Designing a minibinder for an Mth938-like domain-containing protein

The target is an Mth938-like domain-containing protein from an Alphaproteobacteria bacterium.

Target sequence: MPAPDPAQVQVIRTYGPGHFLISGRDWREPVLVMAGATAPWPVTRPEELSADNVAIVRAGAAPAEILVVGCGSRAVFIAPAVRAALKAAGLAIEVVDTGSACRIYNVLLAEGRRVAAALIPL

Starting binder, 70 residues: SPYEYYPNLNFPKKDGKYSIIEDMMFVIERAGEYKLLKEIEKILDKGNLSEEDMEKVLDLIEDFIKRRAQ

Folding the sequences together gives this model.
């Protein structure tokens, strides 16, 4: 199986109130960051997290195994049924504030893990 | 998180523009990339760091992450 192209690796270079700089592009909305791409995450609040609305991170040749969820200024409660559905979809999740999520994502990426991030802007 | 501890570096806020540098220097050290680590430290030890210097550190870190993510 071909390895991901390093030029397509999505690194979260910086973040701040209301924005992310990811692979040379400024994002001002909720995002899904994954192997080879960053895309809008079609939610407005972190409690809307579902297996369906993050399913794209499992699509393709390099499916994510870990999903780091950045909930904004602080972590929020995620219902056990949602956690179970994500686990059944093959995703181990970590639910934290968005700043921590950005940093954890970069660390796991640098450690060679199959990681994606679902991020609400600060 | 244990990744927030970096001796001899006093970066401001974790949610600031450069907040990820501390965590990634730890990962670089753990990966054995000592030449890269010394290069970054040399830039960060300058007495009059510019924004250009900090962008260079971020470039080095981003390149490291991209190499390791394979």
């Amino acid at each position: 199986m071909p390895a991901p192209d390093p030029a397509q690796v999505q690194v979260i270079r910086t973040y701040g109130p209301g924005h992310f700089l990811i692979s040379g592009r400024d994002w001002r909305e909720p995002v899904l960051v994954m192997a080879g791409a960053t895309a809008p995450w079609p939610v407005t609040r972190p409690e809307e997290l579902s297996a369906d609305n993050v399913a794209i991170v499992r699509a393709g040749a390099a499916p994510a195994e870990i999903l780091v969820v950045g909930c904004g200024s602080r972590a929020v409660f995620i219902a056990p049924a949602v956690r179970a559905a994500l686990k059944a979809a093959g995703l181990a999740i970590e639910v934290v504030d968005t700043g921590s999520a950005c940093r954890i994502y970069n660390v796991l990426l640098a450690e060679g893990r199959r990681v994606a991030a679902a991020l609400i802007p600060l | 998180s244990p990744y927030e501890y970096y001796p001899n570096l006093n970066f401001p806020k974790k949610d600031g523009k450069y907040s990820i540098i501390e965590d990634m220097m730890f990962v670089i050290e753990r990966a054995g990339e000592y030449k890269l680590l010394k290069e970054i430290e040399k830039i960060l030890d300058k007495g009059n760091l510019s924004e250009e210097d900090m962008e260079k550190v971020l470039d080095l870190i981003e390149d490291f992450i991209k190499r390791r993510a394979q």

The target's site combines a stretch of loop and strand, from V9 to P17, with a helix carrying R103, N106, V107, L109, A110 and E111. The binder meets it mainly through its first and third helices. All structures and outcomes here are computed predictions, untested by experiment.

Each variant mutates the current lead, the best binder so far, beginning with the starting design.

Variant 1. The mutations are K to W at position 66 and R to Y at position 68, in the third helix. K66 rests against target P6, V9 and V11, while R68 contacts target A110 and hydrogen-bonds to its backbone. Bottom line on this pair: much poorer predicted binding. The binder shifts, with W66 touching only V9 and Y68 meeting A110 without the hydrogen bond. Either mutation could be responsible.

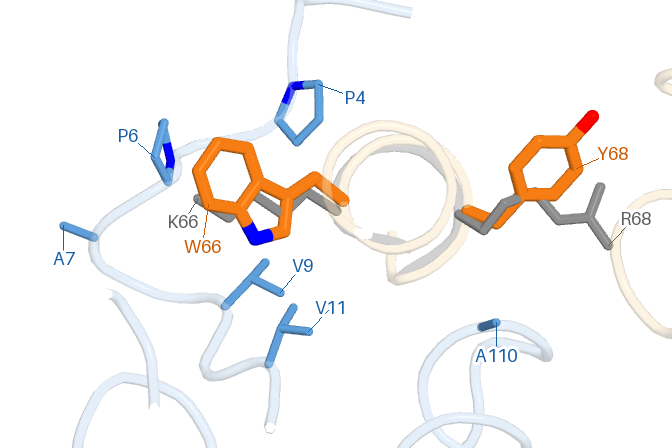
K to W at position 66 and R to Y at position 68, with old side chains gray, new ones orange, and target residues, including P6, V9, V11 and A110, blue. Here and below, any dashes link polar atoms that lie close in one sampled model; the description keeps to bonds found in a majority of the models.

Variant 2. A binder loop takes K to Y at position 14 and D to A at position 15. K14 makes a backbone hydrogen bond with target Y15, and D15 lies against that tyrosine. Here is the call: predicted binding is about flat, so the current lead stays. Neither new residue holds a steady contact, but binder I20 now meets Y15, perhaps compensating.

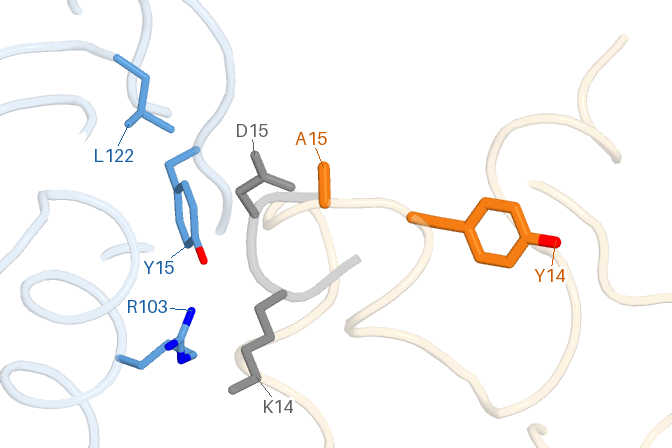
K to Y at position 14 and D to A at position 15, with target Y15, R103 and L122.

Variant 3. The mutations are M to E at position 24 and Q to W at position 70. M24, in the first helix, sits against target N106 and V107, while terminal Q70 grazes target P4. Owing to these changes, the modelled complex weakens greatly, and the binder cannot be placed reliably. Burying a charge beside valine is a plausible cause, though the tryptophan may contribute.

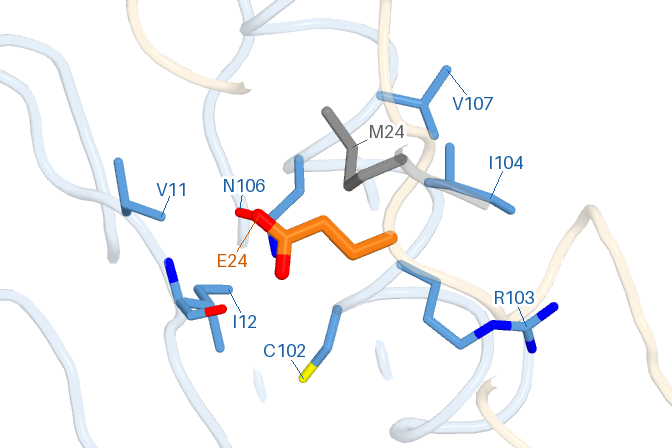
M to E at position 24, overlaid on the earlier pose, with target R103, N106 and V107.

Variant 4. This combines D to E at position 15 with I to V at position 65. D15 contacts target Y15, and I65, in the third helix, nestles among target V11, N106, L109 and A110. Bottom line: predicted binding is essentially unaffected, and neither mutation is kept. E15 only brushes Y15. V65 loses N106, which binder I20 picks up, but retains its nonpolar partners, probably explaining the tolerance.

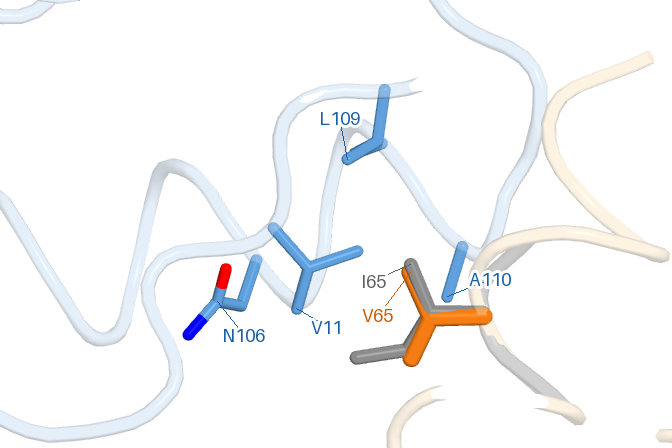
I to V at position 65, with target V11, N106, L109 and A110.

Variant 5. The sole mutation is D to E at position 59, where the third helix forms a salt bridge with target R13. The call for this change: predicted binding is down. E59 hardly engages R13, binder E55 loses its backbone hydrogen bond to that arginine, and binder K66 leaves target V11. Since the charge is unchanged, the extra methylene probably disturbs the local geometry.

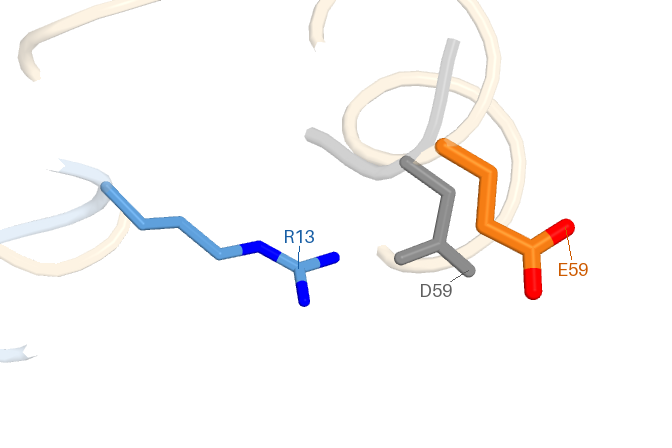
D to E at position 59, with target R13.

Variant 6. Next come M to F at position 24 and E to L at position 62. M24 contacts target N106 and V107; E62, in the third helix, lies against target V11 and pairs with R13. Owing to these mutations, the predicted complex weakens sharply. No dependable binding arrangement emerges. A rigid ring may fit poorly where flexible methionine sits, the lost charge may matter, or both.

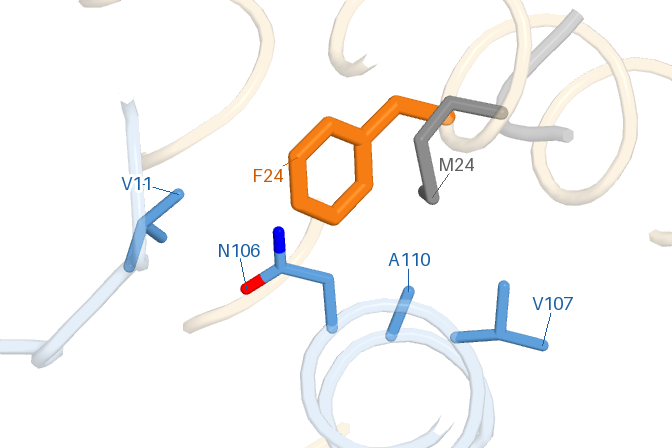
M to F at position 24, with target V11, N106, V107 and A110.

Variant 7. K to L at position 66 replaces the lysine lying along target P6, V9 and V11. Bottom line on this mutation: poorer predicted binding. L66 keeps V9 and V11 but loses P6. Its branched bulk may suit this loop less well than a slender lysine, even though the surface is nonpolar.

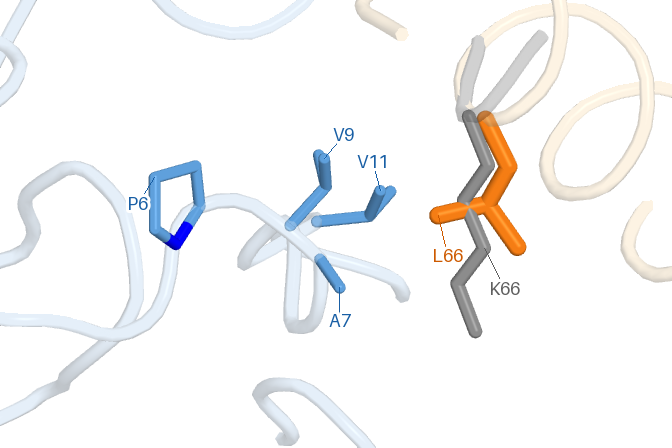
K to L at position 66, with target P6, A7, V9 and V11.

Variant 8. D to S at position 15 accompanies K to A at position 66. D15 touches target Y15, and K66 touches target P6, V9 and V11. Here the call is roughly flat predicted binding, leaving the current lead in place. S15 has no stable partner, A66 reaches only V9, and binder I20 gains Y15. Lysine's wider reach therefore seems dispensable, unless the other changes offset its loss.

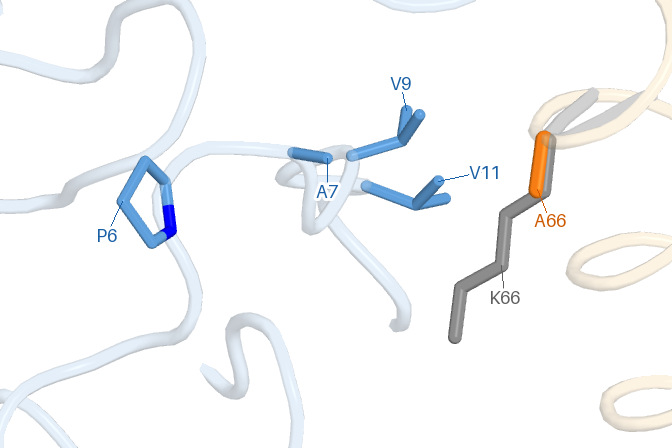
K to A at position 66, with target P6, A7, V9 and V11.

Variant 9. R to F at position 68 replaces the arginine that rests on target A110 and hydrogen-bonds to its backbone. Owing to this mutation, the modelled complex weakens. F68 merely skims target L109, A110 and G112. Exposed carbonyls at a helix end welcome hydrogen-bond donors, and the lack of one on the phenyl ring likely explains the loss.

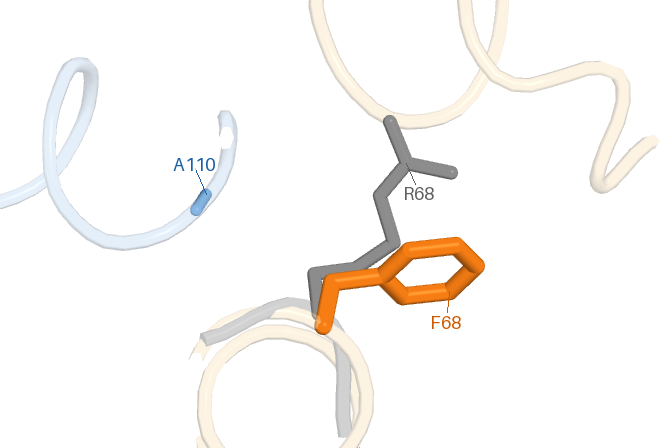
R to F at position 68, with target A110.

Variant 10. K to I at position 14 joins K to L at position 66. K14 has a backbone hydrogen bond with target Y15, while K66 meets target P6, V9 and V11. Bottom line: binding is predicted to be poorer. The binder moves, I14 has no lasting contact, and L66 retains V9 and V11. The leucine is unfavorable alone, so position 14 need not be to blame.

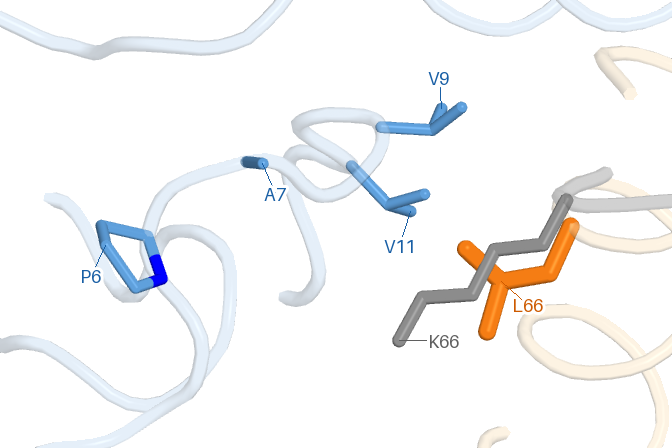
K to L at position 66, with target P6, A7, V9 and V11.

Variant 11. The mutations are I to N at position 20 and D to E at position 59. I20, in the first helix, lightly touches target I12, R13 and N106, and D59 pairs with R13. The call for this pair: predicted binding is far down. The binder repositions, with N20 against target R103 and E59 scarcely reaching R13. The drop exceeds that in variant 5, suggesting an added cost from making position 20 polar.

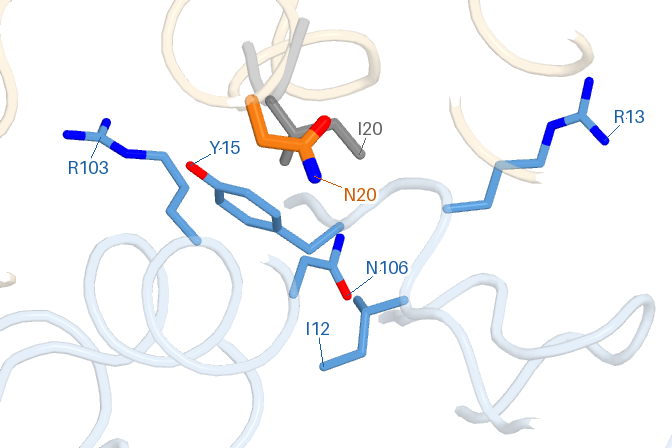
I to N at position 20, with target I12, R13, Y15, R103 and N106.

Variant 12. I to Q at position 65 changes the residue surrounded by target V11, N106, L109 and A110. Owing to it, the complex is predicted to weaken greatly. Q65 keeps V11 and hydrogen-bonds to the N106 backbone but loses L109 and A110, while binder K66 leaves V11. The new bond apparently cannot repay the cost of placing a polar amide in a hydrophobic patch.

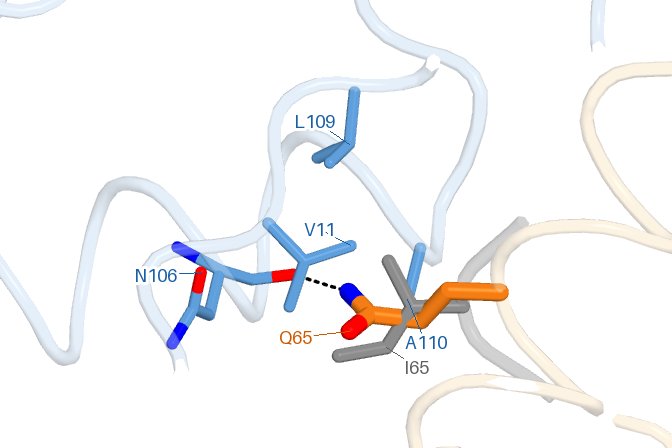
I to Q at position 65, with target V11, N106, L109 and A110.

Variant 13. K to Y at position 66 again replaces the lysine against target P6, V9 and V11. Bottom line on tyrosine: poorer computed binding. Y66 contacts only V9, although binder E62 gains packing against target R13. Alanine gives up the same contacts in variant 8 without evident cost, so bulk is the likelier problem.

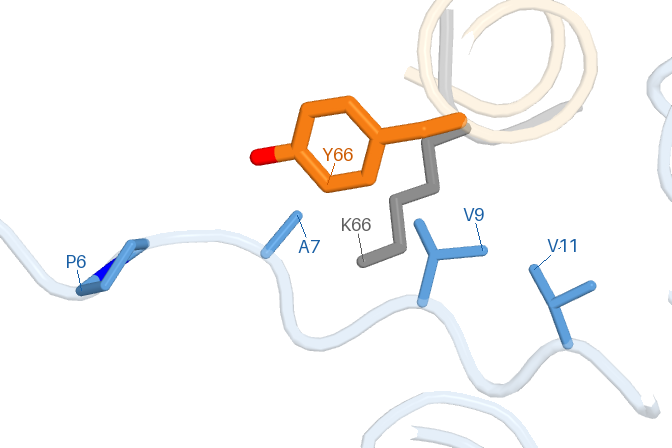
K to Y at position 66, with target P6, A7, V9 and V11.

Variant 14. Y to K at position 3 changes a loop residue with no consistent target contact. Here is the call: predicted binding is up, and this variant becomes the current lead. K3 has no steady partner either, but binder D15 gains a salt bridge with target R103 while approaching the like-charged target D97. The effect may be indirect; the contacts do not clearly explain it.

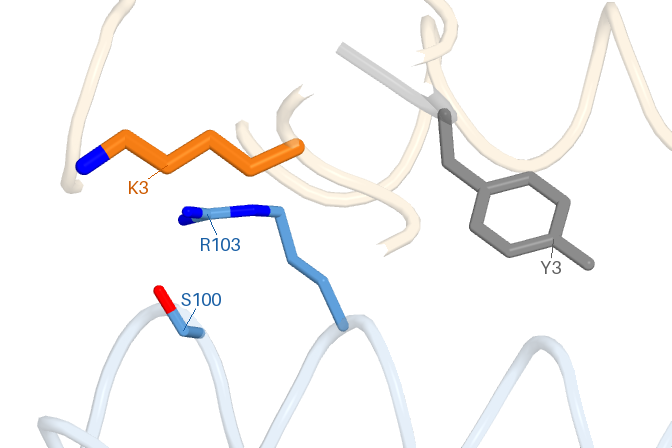
Y to K at position 3, with the old binder overlaid on the new pose and target S100 and R103 drawn.

Variant 15. The first helix takes G to I at position 16 and M to D at position 24. G16 grazes target Y15, and M24 covers target N106 and V107. Owing to the pair, the modelled complex weakens severely, with no reliable placement. Every variant replacing M24 shares this result, which suggests the methionine matters, although each carries a second mutation.

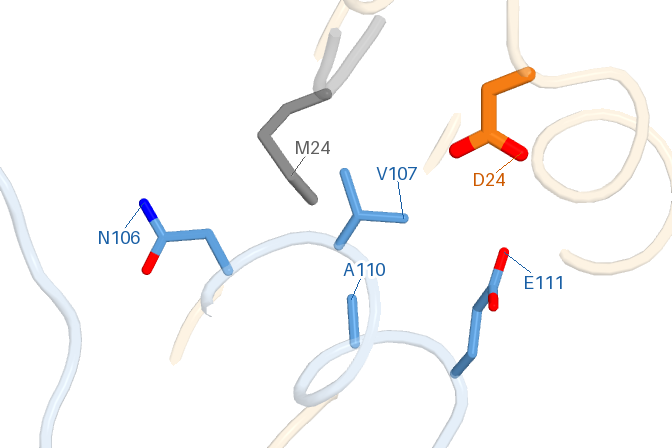
M to D at position 24, overlaid on the earlier pose, with target N106, V107, A110 and E111.

Variant 16. D to E at position 59 comes with E to S at position 62. Both original residues form salt bridges with target R13, and E62 also contacts target V11. Bottom line: much poorer predicted binding. E59 keeps its bridge this time, but S62 loses R13 and only brushes V11. Binder D15 also leaves target Y15, D97 and R103. Removing the acid at position 62 plausibly adds to the cost of lengthening position 59.

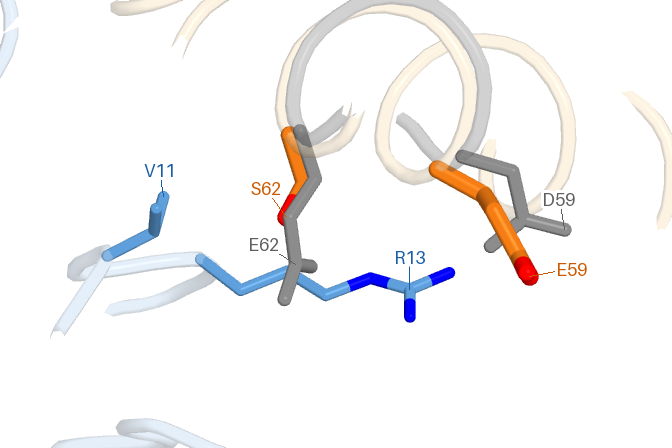
D to E at position 59 and E to S at position 62, with target V11 and R13.

Variant 17. The mutations are S to K at position 19 and K to E at position 42. S19, in the first helix, rests against target Y15; K42, in the second, has no regular target contact. The call: predicted binding is up, and both mutations join K3 in the current lead. K19 lies against target R103 despite their like charges. Binder G16 gains a backbone-to-backbone hydrogen bond with Y15, binder I20 meets target T14, and binder D15 gives up its close approaches to target Y15, D97 and R103. Better seating along the strand may explain the gain, but neither mutation is tested alone.

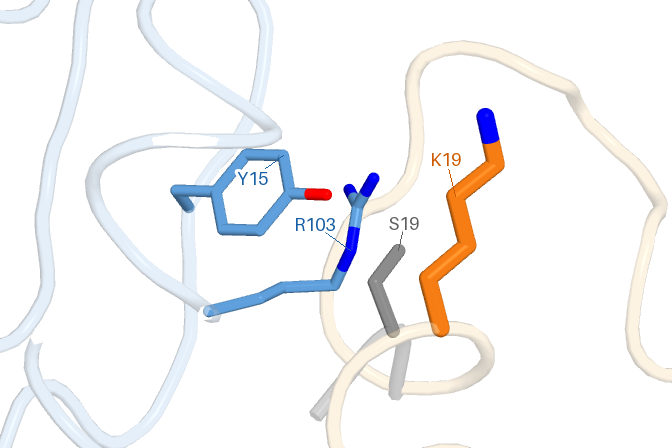
S to K at position 19, with target Y15 and R103.

Variant 18. This pairs D to L at position 15 with R to L at position 68. D15 now only grazes target Y15, while R68 still contacts target A110 and bonds to its backbone. Owing to these mutations, the predicted complex weakens greatly. L15 finds no stable partner, L68 hardly reaches A110, and binder G16 loses its bond to Y15. Losing hydrogen bonds at both ends of the site is a likely reason.

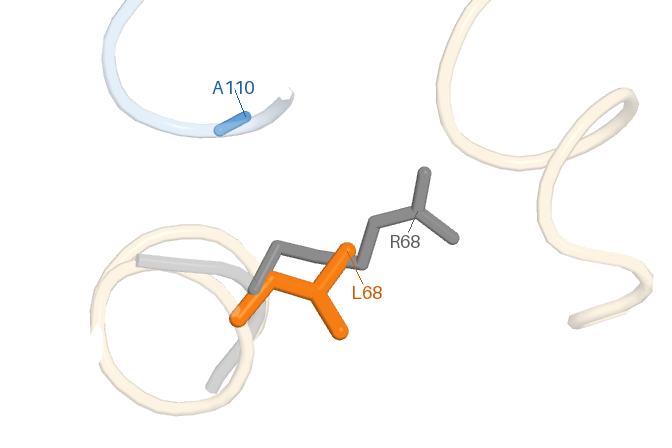
R to L at position 68, with target A110.

Variant 19. The third helix takes E to I at position 62 and A to L at position 69. E62 contacts target V11 and pairs with R13, while A69 sits against target V9 and L109. Bottom line: far poorer predicted binding. The new residues keep those neighbors, but the salt bridge disappears and the binder shifts. Binder I65, K66 and R68 lose packing against target N106, V11 and A110, respectively. Lost charge, added bulk or both could be responsible.

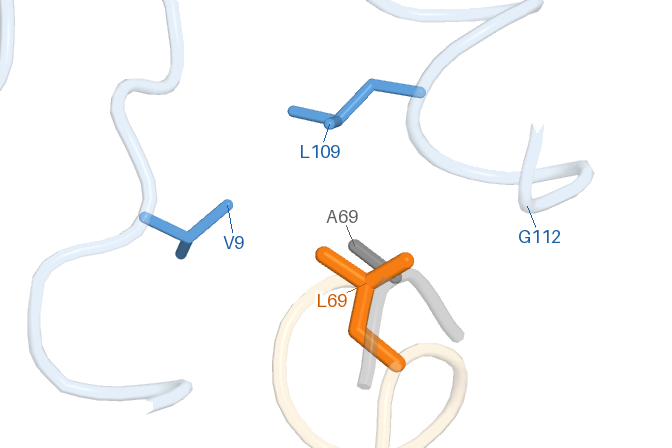
A to L at position 69, with target V9, L109 and G112.

The best design is variant 17, carrying Y to K at position 3, S to K at position 19 and K to E at position 42. Its interface is modelled with confidence, and its predicted binding is far better than the starting design's.

Final sequence: SPKEYYPNLNFPKKDGKYKIIEDMMFVIERAGEYKLLKEIEEILDKGNLSEEDMEKVLDLIEDFIKRRAQ

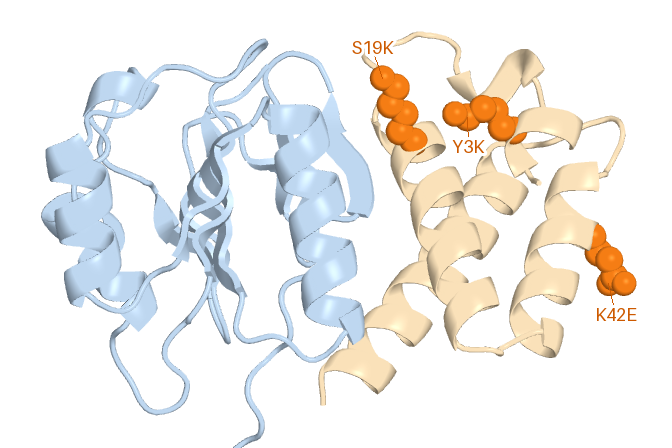
The final complex, with the target pale blue, the binder pale orange, and side chains that differ from the start as orange spheres.

The predictions favor a binder that surrounds target R13 with acids, E55, D59 and E62, with L58 packed alongside and the shorter aspartate preferred at position 59. They favor isoleucine or valine at position 65 against target V11, L109 and A110, and an arginine at position 68 to hydrogen-bond to the A110 backbone. Position 66 appears to accept lysine or alanine, and a small residue seems the safer choice at position 69.

In the first helix, the favored design places M24 and V27 on target V107, pairs D23 with target R103, and seats G16 and I20 along the strand at target T14 and Y15. It also keeps K3, and K19 together with E42, though their roles are less clear. The predictions argue against bulky hydrophobic residues at position 66, a polar one at 65 and loss of the hydrogen bond at 68. On the weaker evidence of paired mutations, they also discourage replacing M24, making position 20 polar or removing the charge at position 62.